# Nanobody variants against the KH-like domain of Der

The target is the KH-like domain of the GTPase Der from *Desulfitobacterium hafniense*.

Target sequence: TRVATATLNTLVREWVHLNPPPTDKGRRLKVLYATQVGVKPPTFVFFVNDHELMHFSYRRYLENQLRSSFGFEGSPIRMIVRQKD

Starting nanobody, numbered sequentially along the chain: QVQLVESGGGLVQAGGSLRLSCAASGRTFSIIAMGWFRRAPGKEREFVATIKWSSGSTFYTDSVKGRFTISRDHAKNTVSLQMNSLRPEDTAVYYCAAFVILYSRSGLTTQSYWGQGTRVTVSA

Computed backbone of the complex, before any changes:
Amino acid sequence: TRVATATLNTLVREWVHLNPPPTDKGRRLKVLYATQVGVKPPTFVFFVNDHELMHFSYRRYLENQLRSSFGFEGSPIRMIVRQKD
Amino acid sequence: QVQLVESGGGLVQAGGSLRLSCAASGRTFSIIAMGWFRRAPGKEREFVATIKWSSGSTFYTDSVKGRFTISRDHAKNTVSLQMNSLRPEDTAVYYCAAFVILYSRSGLTTQSYWGQGTRVTVSA
């Protein structure tokens, strides 16, 4: 299943706002945008301010939101986190 | 499994105040965070405010800082939004949202829930 980029980014902003990530060393993860780059399995790239700020528990939060919002429960998905300049 | 019911919307003149409330109910869940989003006619739903349930930490969109206050009541599983100094641009349907842990026989999952919305109209 392919998810429209505009839909994905609207939802990601809502997910981040509802459950803001914790600060780390005075900085907070910012998710700049996301896009789907594959379908077998569904593969998503999240572009962030600093990839070291994407902690395991917050990564899991975003993965769970992807699954529940787009019907991927019980299916493999891939999440790639890339730092944007 | 979890229901969110908003109340407190209505019509108010610019400069006035309203207080929105949202109660979460259901079985076998714990709240991680609750918040408010709004949708003005012809626009995308936008973030307004959120509160983390255990710590009480709050976050607001810039346009409402100093005018809106989000608060929580642990005993009633209720989040409230006190809206002061209202402006016509605050006119929107306000949606309650919650991020929760669900407890089941197979373990823990996390889930977001949304209310049906309550209309706020601010007249000039």

None of these binders has been made or tested, so all structures and binding effects are computed predictions.

## The binder face over target Leu18 and its neighbors

Round 1 makes Gly35Tyr in CDR1, where the glycine grazes target Leu18. After this substitution, the binder is predicted to bind more loosely. No reliable bound arrangement emerges, perhaps because a phenol ring needs more room than the glycine site offers. The starting design remains the running best, the parent of each variant until another replaces it.

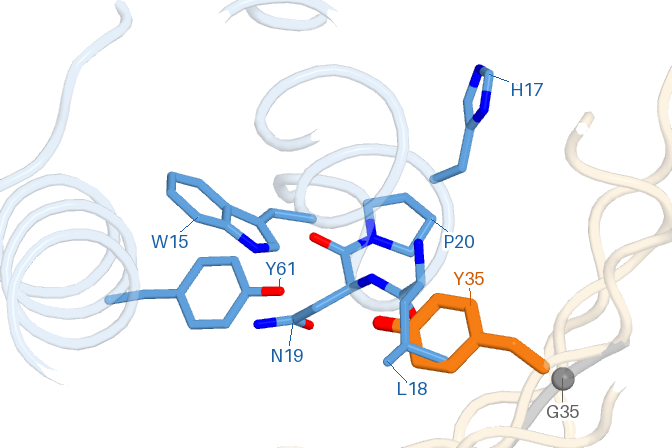
Gly35Tyr overlaid on the parent pose near target His17, Leu18 and Asn19, with the old residue gray, the new one orange and target residues blue. Only one of the repeated predictions is pictured each time, with dashes for its possible hydrogen bonds; the text goes by what most predictions agree on, which may be fewer bonds.

Round 2 tries Ala33Val+Phe59Ile. In CDR1, Ala33 brushes target Leu18, while Phe59 of CDR2 rests against target Pro20 and Arg28. The variant is expected to bind less tightly than the running best. Its placement is uncertain. Flat rings suit both proline and arginine, so losing one may matter, as may the added bulk of valine.

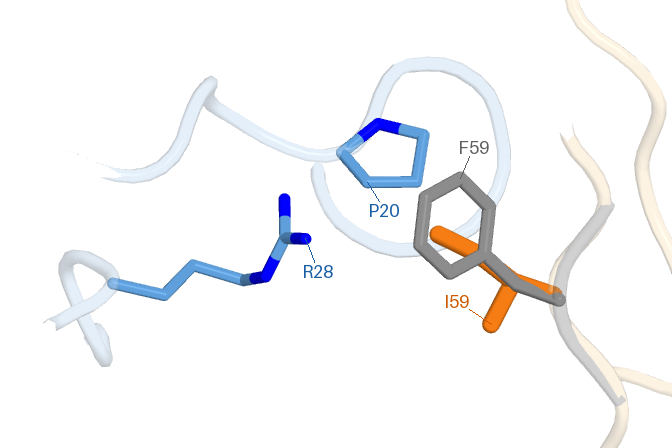
Phe59Ile overlaid on the parent pose beside target Pro20 and Arg28.

Round 3 introduces Ile32Arg+Thr110Asn. The binder's Ile32 lightly contacts target Asn19, and Thr110 of CDR3 hydrogen-bonds to target Asn64. Predicted affinity decreases relative to the running best. There is no dependable complex to inspect, but asparagine may misplace the hydrogen bond, or the long, charged arginine may fit poorly.

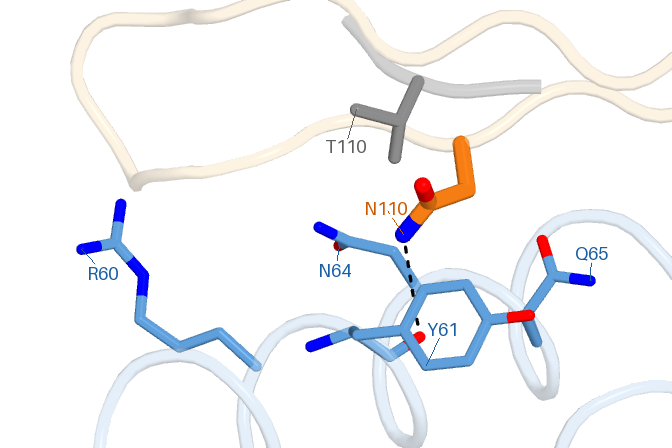
Thr110Asn near target Tyr61, Asn64 and Gln65.

Round 4, Phe59Ile+Ala97Val, changes the ring over target Pro20 and Arg28 and a CDR3 alanine that sits against target Leu18. The pair is classed as affinity-reducing in the prediction, and its contacts are unresolved. Phe59Ile is shared with round 2 and is therefore suspect, although valine could also crowd the leucine.

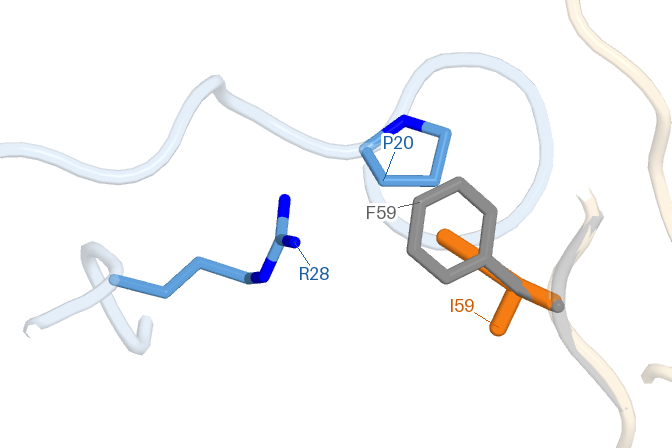
Phe59Ile from this pair, superposed on the parent pose with target Pro20 and Arg28.

Round 5 makes Phe99Trp+Ser112Tyr in CDR3. Phe99 lies against target Leu18, Asn19 and Tyr61, and the binder's Ser112 hydrogen-bonds to target Gln65. After both changes, the modelled binder holds more loosely. It finds no well-defined position, possibly because two enlarged side chains keep the loop off the surface.

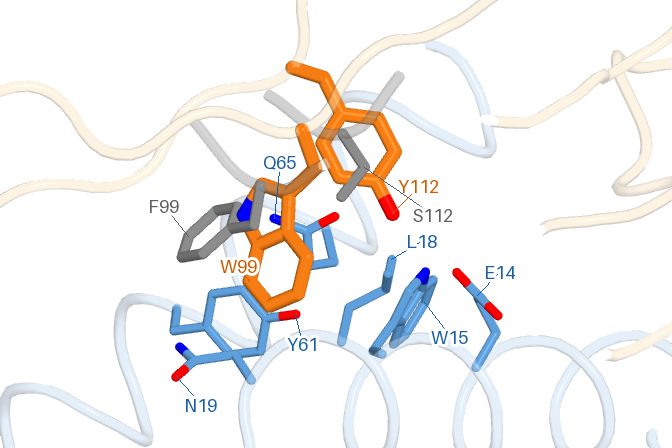
Phe99Trp+Ser112Tyr among target Trp15, Leu18, Tyr61 and Gln65.

Round 6 tries Ala98Val+Ser112Ile, replacing a CDR3 alanine at the edge of target Leu18 and the serine bonded to target Gln65. This variant should, by prediction, bind less tightly than the running best. Its geometry is unclear, but isoleucine has no hydroxyl to continue the hydrogen bond, which may contribute.

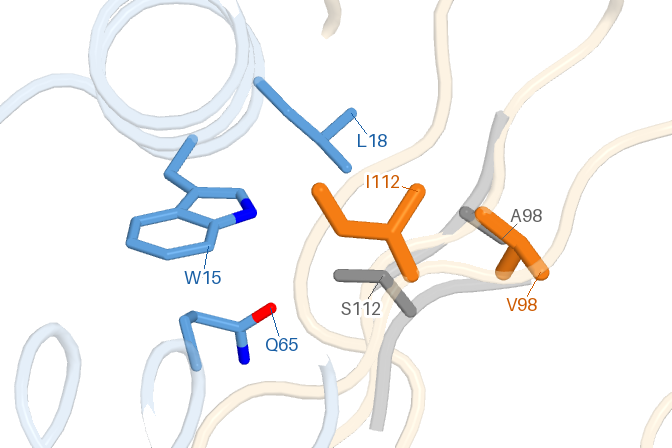
Ala98Val+Ser112Ile overlaid on the parent pose near target Trp15, Leu18 and Gln65.

Round 7, Phe99Trp+Ser112Trp, again alters the ring against target Leu18, Asn19 and Tyr61 and the partner of target Gln65. Computed affinity falls below that of the running best, with no trustworthy arrangement of the complex. Excess bulk is plausible, as in round 5, though neither round separates the two positions.

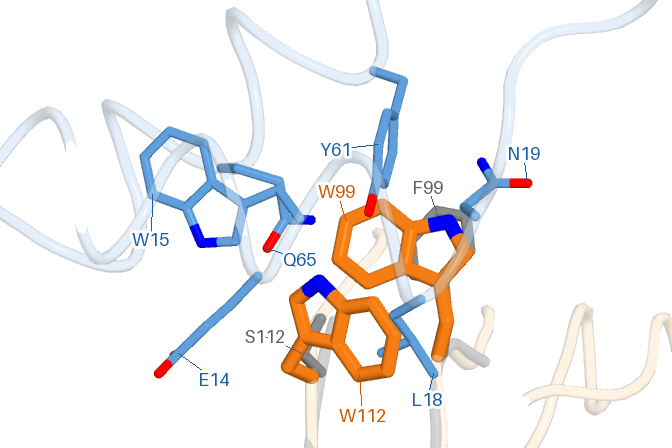
Phe99Trp+Ser112Trp superposed on the parent pose near target Leu18, Tyr61 and Gln65.

## The CDR loops and the rim of the interface

Round 8 makes Leu108Ser at a CDR3 position with no persistent target contact. The substitution is predicted to be strongly affinity-enhancing, and the variant becomes the running best. Serine makes no lasting contact either, so contacts do not explain the gain. A small polar residue might favor a loop shape suited to binding.

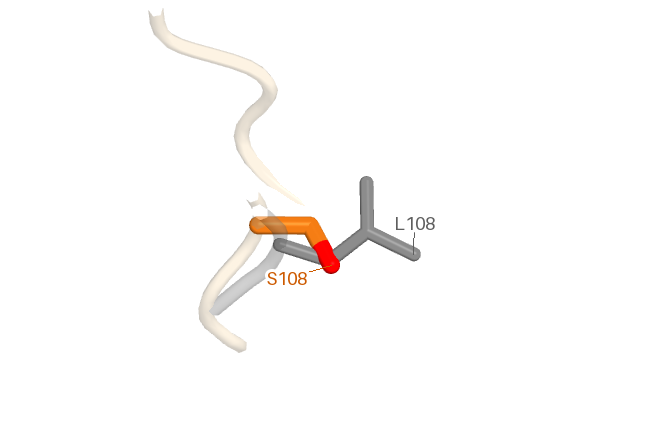
Leu108Ser, with no target residue close enough to show.

Round 9 adds Ala33Gly+Phe59Pro. The alanine now skims target Leu18 and Asn19, and the phenylalanine still covers target Pro20 and Arg28. After these substitutions, the binder is expected to bind far more loosely, and it cannot be placed reliably. Both changes remove side-chain surface, and proline, which lacks a backbone NH, may also distort its strand.

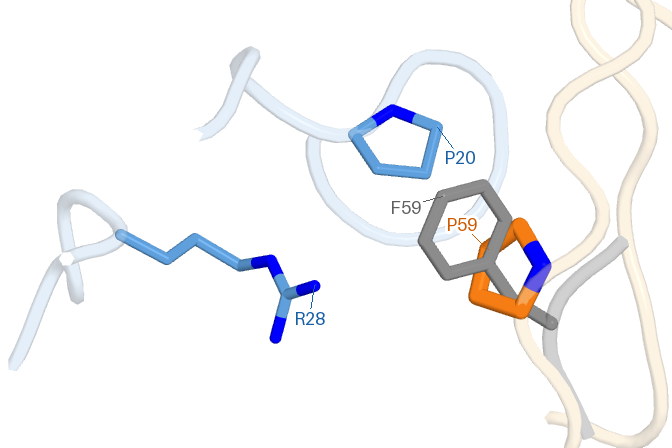
Phe59Pro beside target Pro20 and Arg28.

Round 10 tries Phe99Ala+Arg105Gly in CDR3. The phenylalanine meets target Leu18, Asn19 and Tyr61, whereas the arginine has no regular partner on the target. The variant is predicted to bind more tightly than the running best, and both substitutions are kept. Ala99 retains only the contact with target Leu18, but binder Ala33 now settles against target Asn19, and binder Gln111 against target Ser68. Removing the ring may let these neighbors approach, although the flexibility of glycine or the loss of a charge could also help.

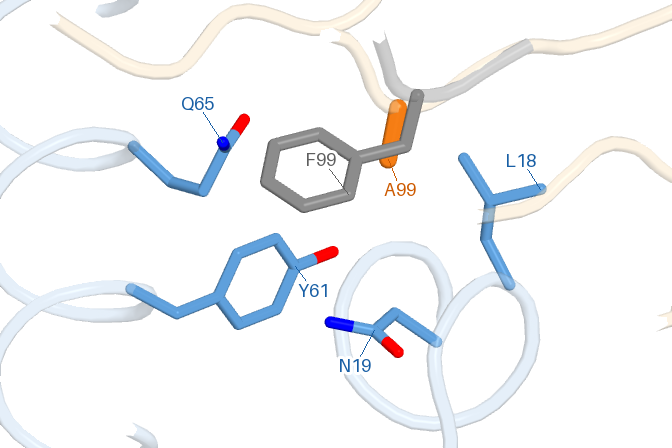
Phe99Ala near target Leu18, Asn19 and Tyr61.

Round 11, Ala33Leu, enlarges the CDR1 side chain resting on target Asn19. Predicted affinity drops sharply from that of the running best, and no clear binding mode remains. This single change suggests that the space accepts a methyl group but little more.

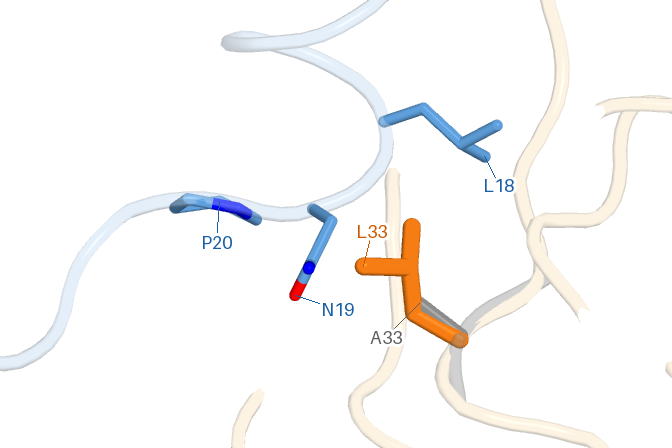
Ala33Leu overlaid on the parent pose near target Leu18, Asn19 and Pro20.

Round 12 introduces Ile32Thr+Gln111Tyr. The isoleucine just reaches target Asn19, and the glutamine leans on target Ser68. The prediction marks the pair as strongly affinity-reducing and leaves its contacts undetermined. A rigid ring may fit poorly where glutamine can bend, or threonine may give CDR1 less nonpolar support.

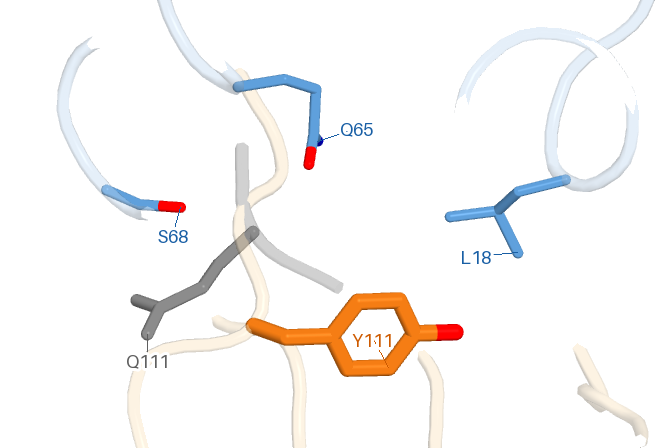
Gln111Tyr near target Leu18, Gln65 and Ser68.

Round 13 makes Gly35Ser at the CDR1 glycine bordering target Leu18. After this change, the binder is expected to bind more loosely. Serine presses against that leucine and hydrogen-bonds to its backbone. However, binder Phe37 and Thr50 lose their contacts with the leucine, and the hydrogen bond from Thr50 moves to the backbone of target His17. Even a small side chain apparently displaces interactions worth more than those it adds.

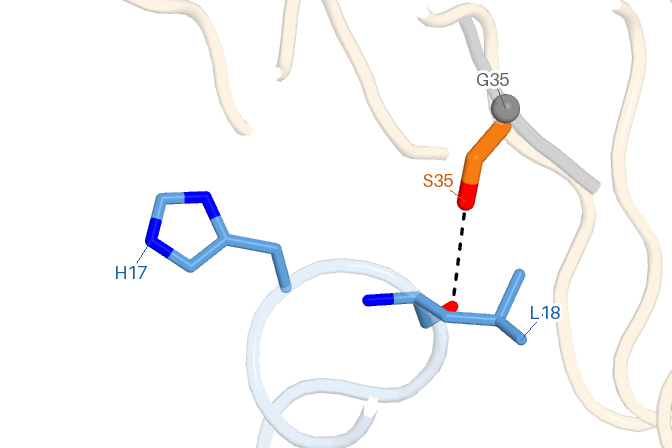
Gly35Ser beside target His17 and Leu18.

Round 14 tries Ser57Asp+Gln111Lys. Ser57 in CDR2 has no consistent target contact, and binder Gln111 touches target Ser68. The variant should, as modelled, bind more tightly than the running best, which it replaces. Asp57 remains unengaged, and Lys111 preserves the glutamine's contact. The backbone of binder Thr110 gains a hydrogen bond to target Ser68, while binder Ile32 closes onto target Asn19. The benefit may come from better seating of the loops, but cannot be assigned to either substitution alone.

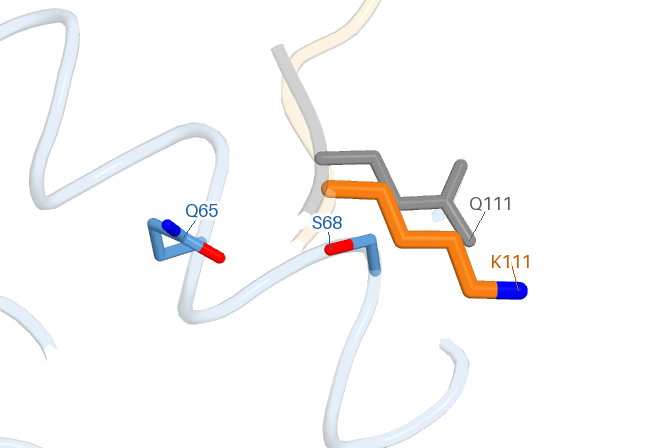
Gln111Lys near target Gln65 and Ser68.

## CDR2 and the target loop around Pro20

Round 15 makes Thr50Asp. This CDR2 threonine hydrogen-bonds to the backbone of target Leu18 and nestles against target Leu18 and Pro20. Computed affinity decreases greatly with the running best as reference. Aspartate only skims target His17 and Leu18, and the binder shifts. New contacts appear, including a hydrogen bond from binder Glu44 to target Thr10, but CDR1 loses its packing against target Asn19, as does binder Phe37 against target His17. The cost of burying a carboxylate beside nonpolar groups and backbone carbonyls is a likely cause.

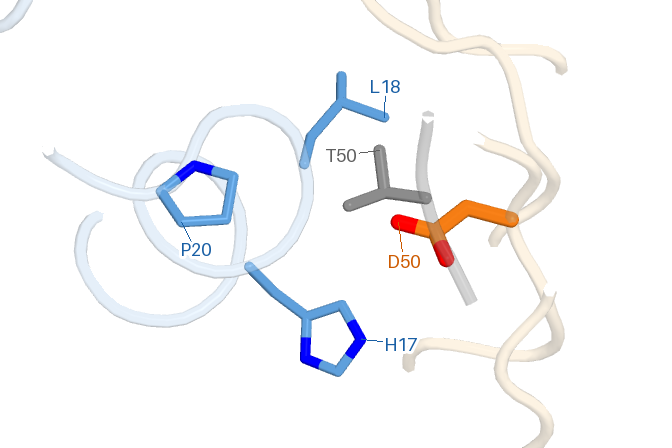
Thr50Asp near target His17, Leu18 and Pro20.

Round 16, Gly35Pro+Phe59Asn, replaces the glycine next to target Leu18 and the ring spanning target Pro20 and Arg28. Its predicted effect is strongly affinity-reducing, with no convincing bound position. Proline may strain the backbone or crowd the site, and asparagine offers little of the ring's nonpolar surface.

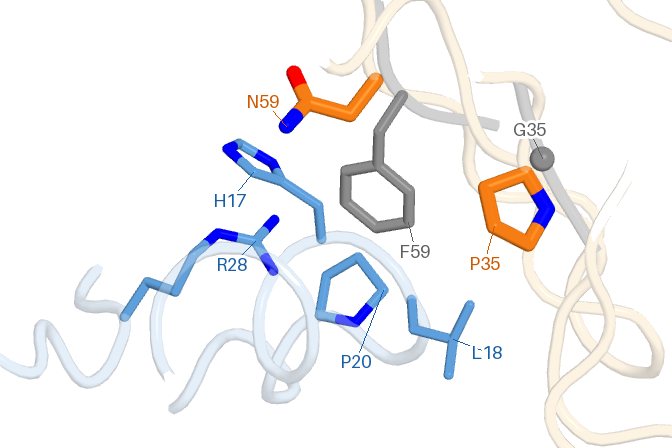
Gly35Pro+Phe59Asn with target His17, Leu18, Pro20 and Arg28.

Round 17 introduces Thr50Ile+Lys52Leu. Both original residues touch target Pro20 and hydrogen-bond to the target backbone, the threonine at Leu18 and the lysine at Pro20. After the exchange, the binder is predicted to bind much more loosely. Its orientation is uncertain, but neither replacement has a side-chain donor, so target carbonyls may be left without partners.

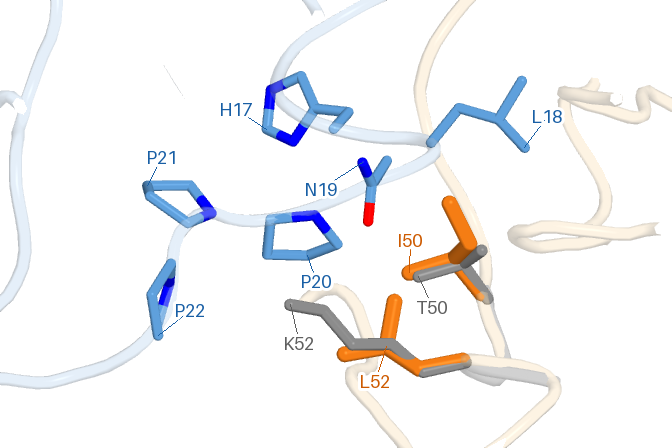
Thr50Ile+Lys52Leu overlaid on the parent pose along target His17 to Pro22.

Round 18 tries Lys52Leu+Ser112Lys, changing the residues hydrogen-bonded to target Pro20 and Gln65, respectively. The variant is expected to bind far less tightly than the running best, and yields no credible complex. Leucine cannot supply the first bond, and lysine may be too long for the second.

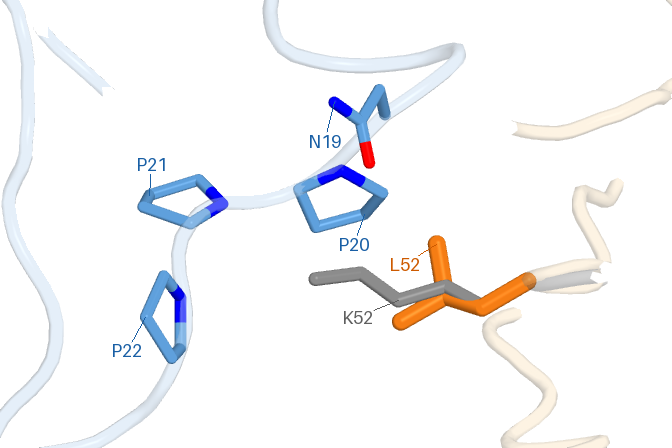
Lys52Leu superposed on the parent pose along target Asn19 to Pro22.

Round 19 makes Lys52Phe+Thr110Asn. The lysine bonds to the backbone of target Pro20. The threonine fits against target Tyr61, Asn64 and Gln65, with hydrogen bonds to target Asn64 and, through its own backbone, target Ser68. Predicted affinity falls steeply relative to the running best. Phe52 lies against target Asn19 and Pro20 without a hydrogen bond, binder Asn110 only grazes the helix, and binder Ile32 and Ala33 lose their packing against target Asn19. Aromatic contact seemingly cannot offset weakened attachment at both sites.

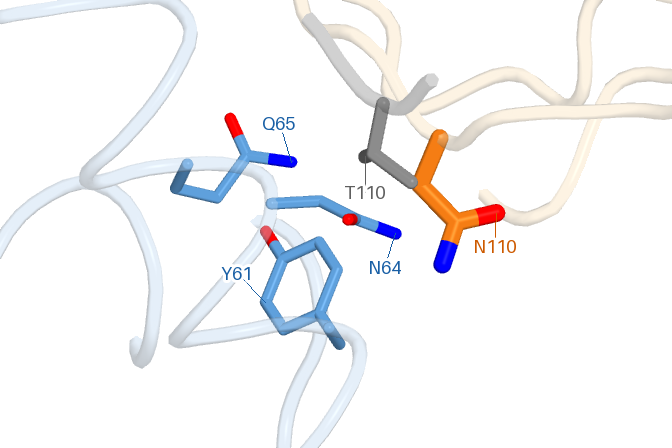
Thr110Asn beside target Tyr61, Asn64 and Gln65.

## The interface as a whole

The best design overall is that of round 14, carrying Ser57Asp+Phe99Ala+Arg105Gly+Leu108Ser+Gln111Lys. Its interface is modelled with confidence, and it is predicted to bind far more tightly than the starting nanobody.

Final sequence: QVQLVESGGGLVQAGGSLRLSCAASGRTFSIIAMGWFRRAPGKEREFVATIKWSSGDTFYTDSVKGRFTISRDHAKNTVSLQMNSLRPEDTAVYYCAAAVILYSGSGSTTKSYWGQGTRVTVSA

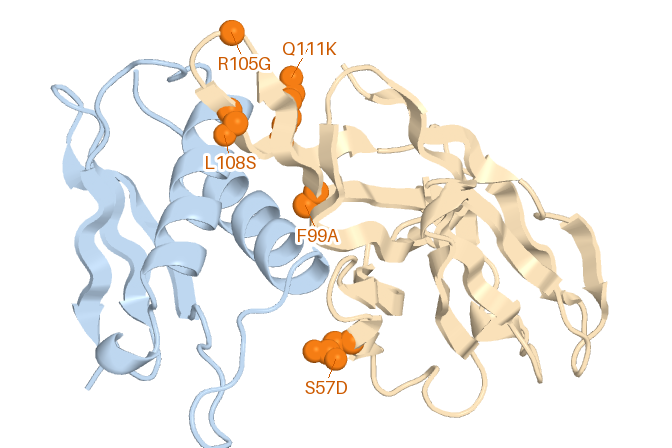
The final complex, with the target pale blue, the binder pale orange and side chains that differ from the start as orange spheres.

The predictions favor a binder that fits closely around target Leu18, with glycine at binder position 35 and alanines at 33, 97 and 99. Framework residues, never varied here, cover the same helix: Phe37, Phe47 and Trp114 together contact target Glu14, His17 and Leu18, while binder Arg45 forms a salt bridge with target Glu14.

On either side, the favored residues combine packing with hydrogen bonds. In CDR2, Thr50 and Lys52 provide donors to the target backbone, and Phe59 lays a ring against target Pro20 and Arg28. In CDR3, the small hydroxyl residues Thr110 and Ser112 pair with target Asn64 and Gln65, and the flexible Lys111 meets target Ser68. Serine is strongly preferred to leucine at binder position 108 despite lying outside the contact surface.

The predictions disfavor added bulk at binder positions 33 and 35 and a negative charge at 50. On the less direct evidence of paired substitutions, they also argue against enlarging positions 99 and 112, removing the ring at 59, or giving up the hydrogen bonds at 52 and 110.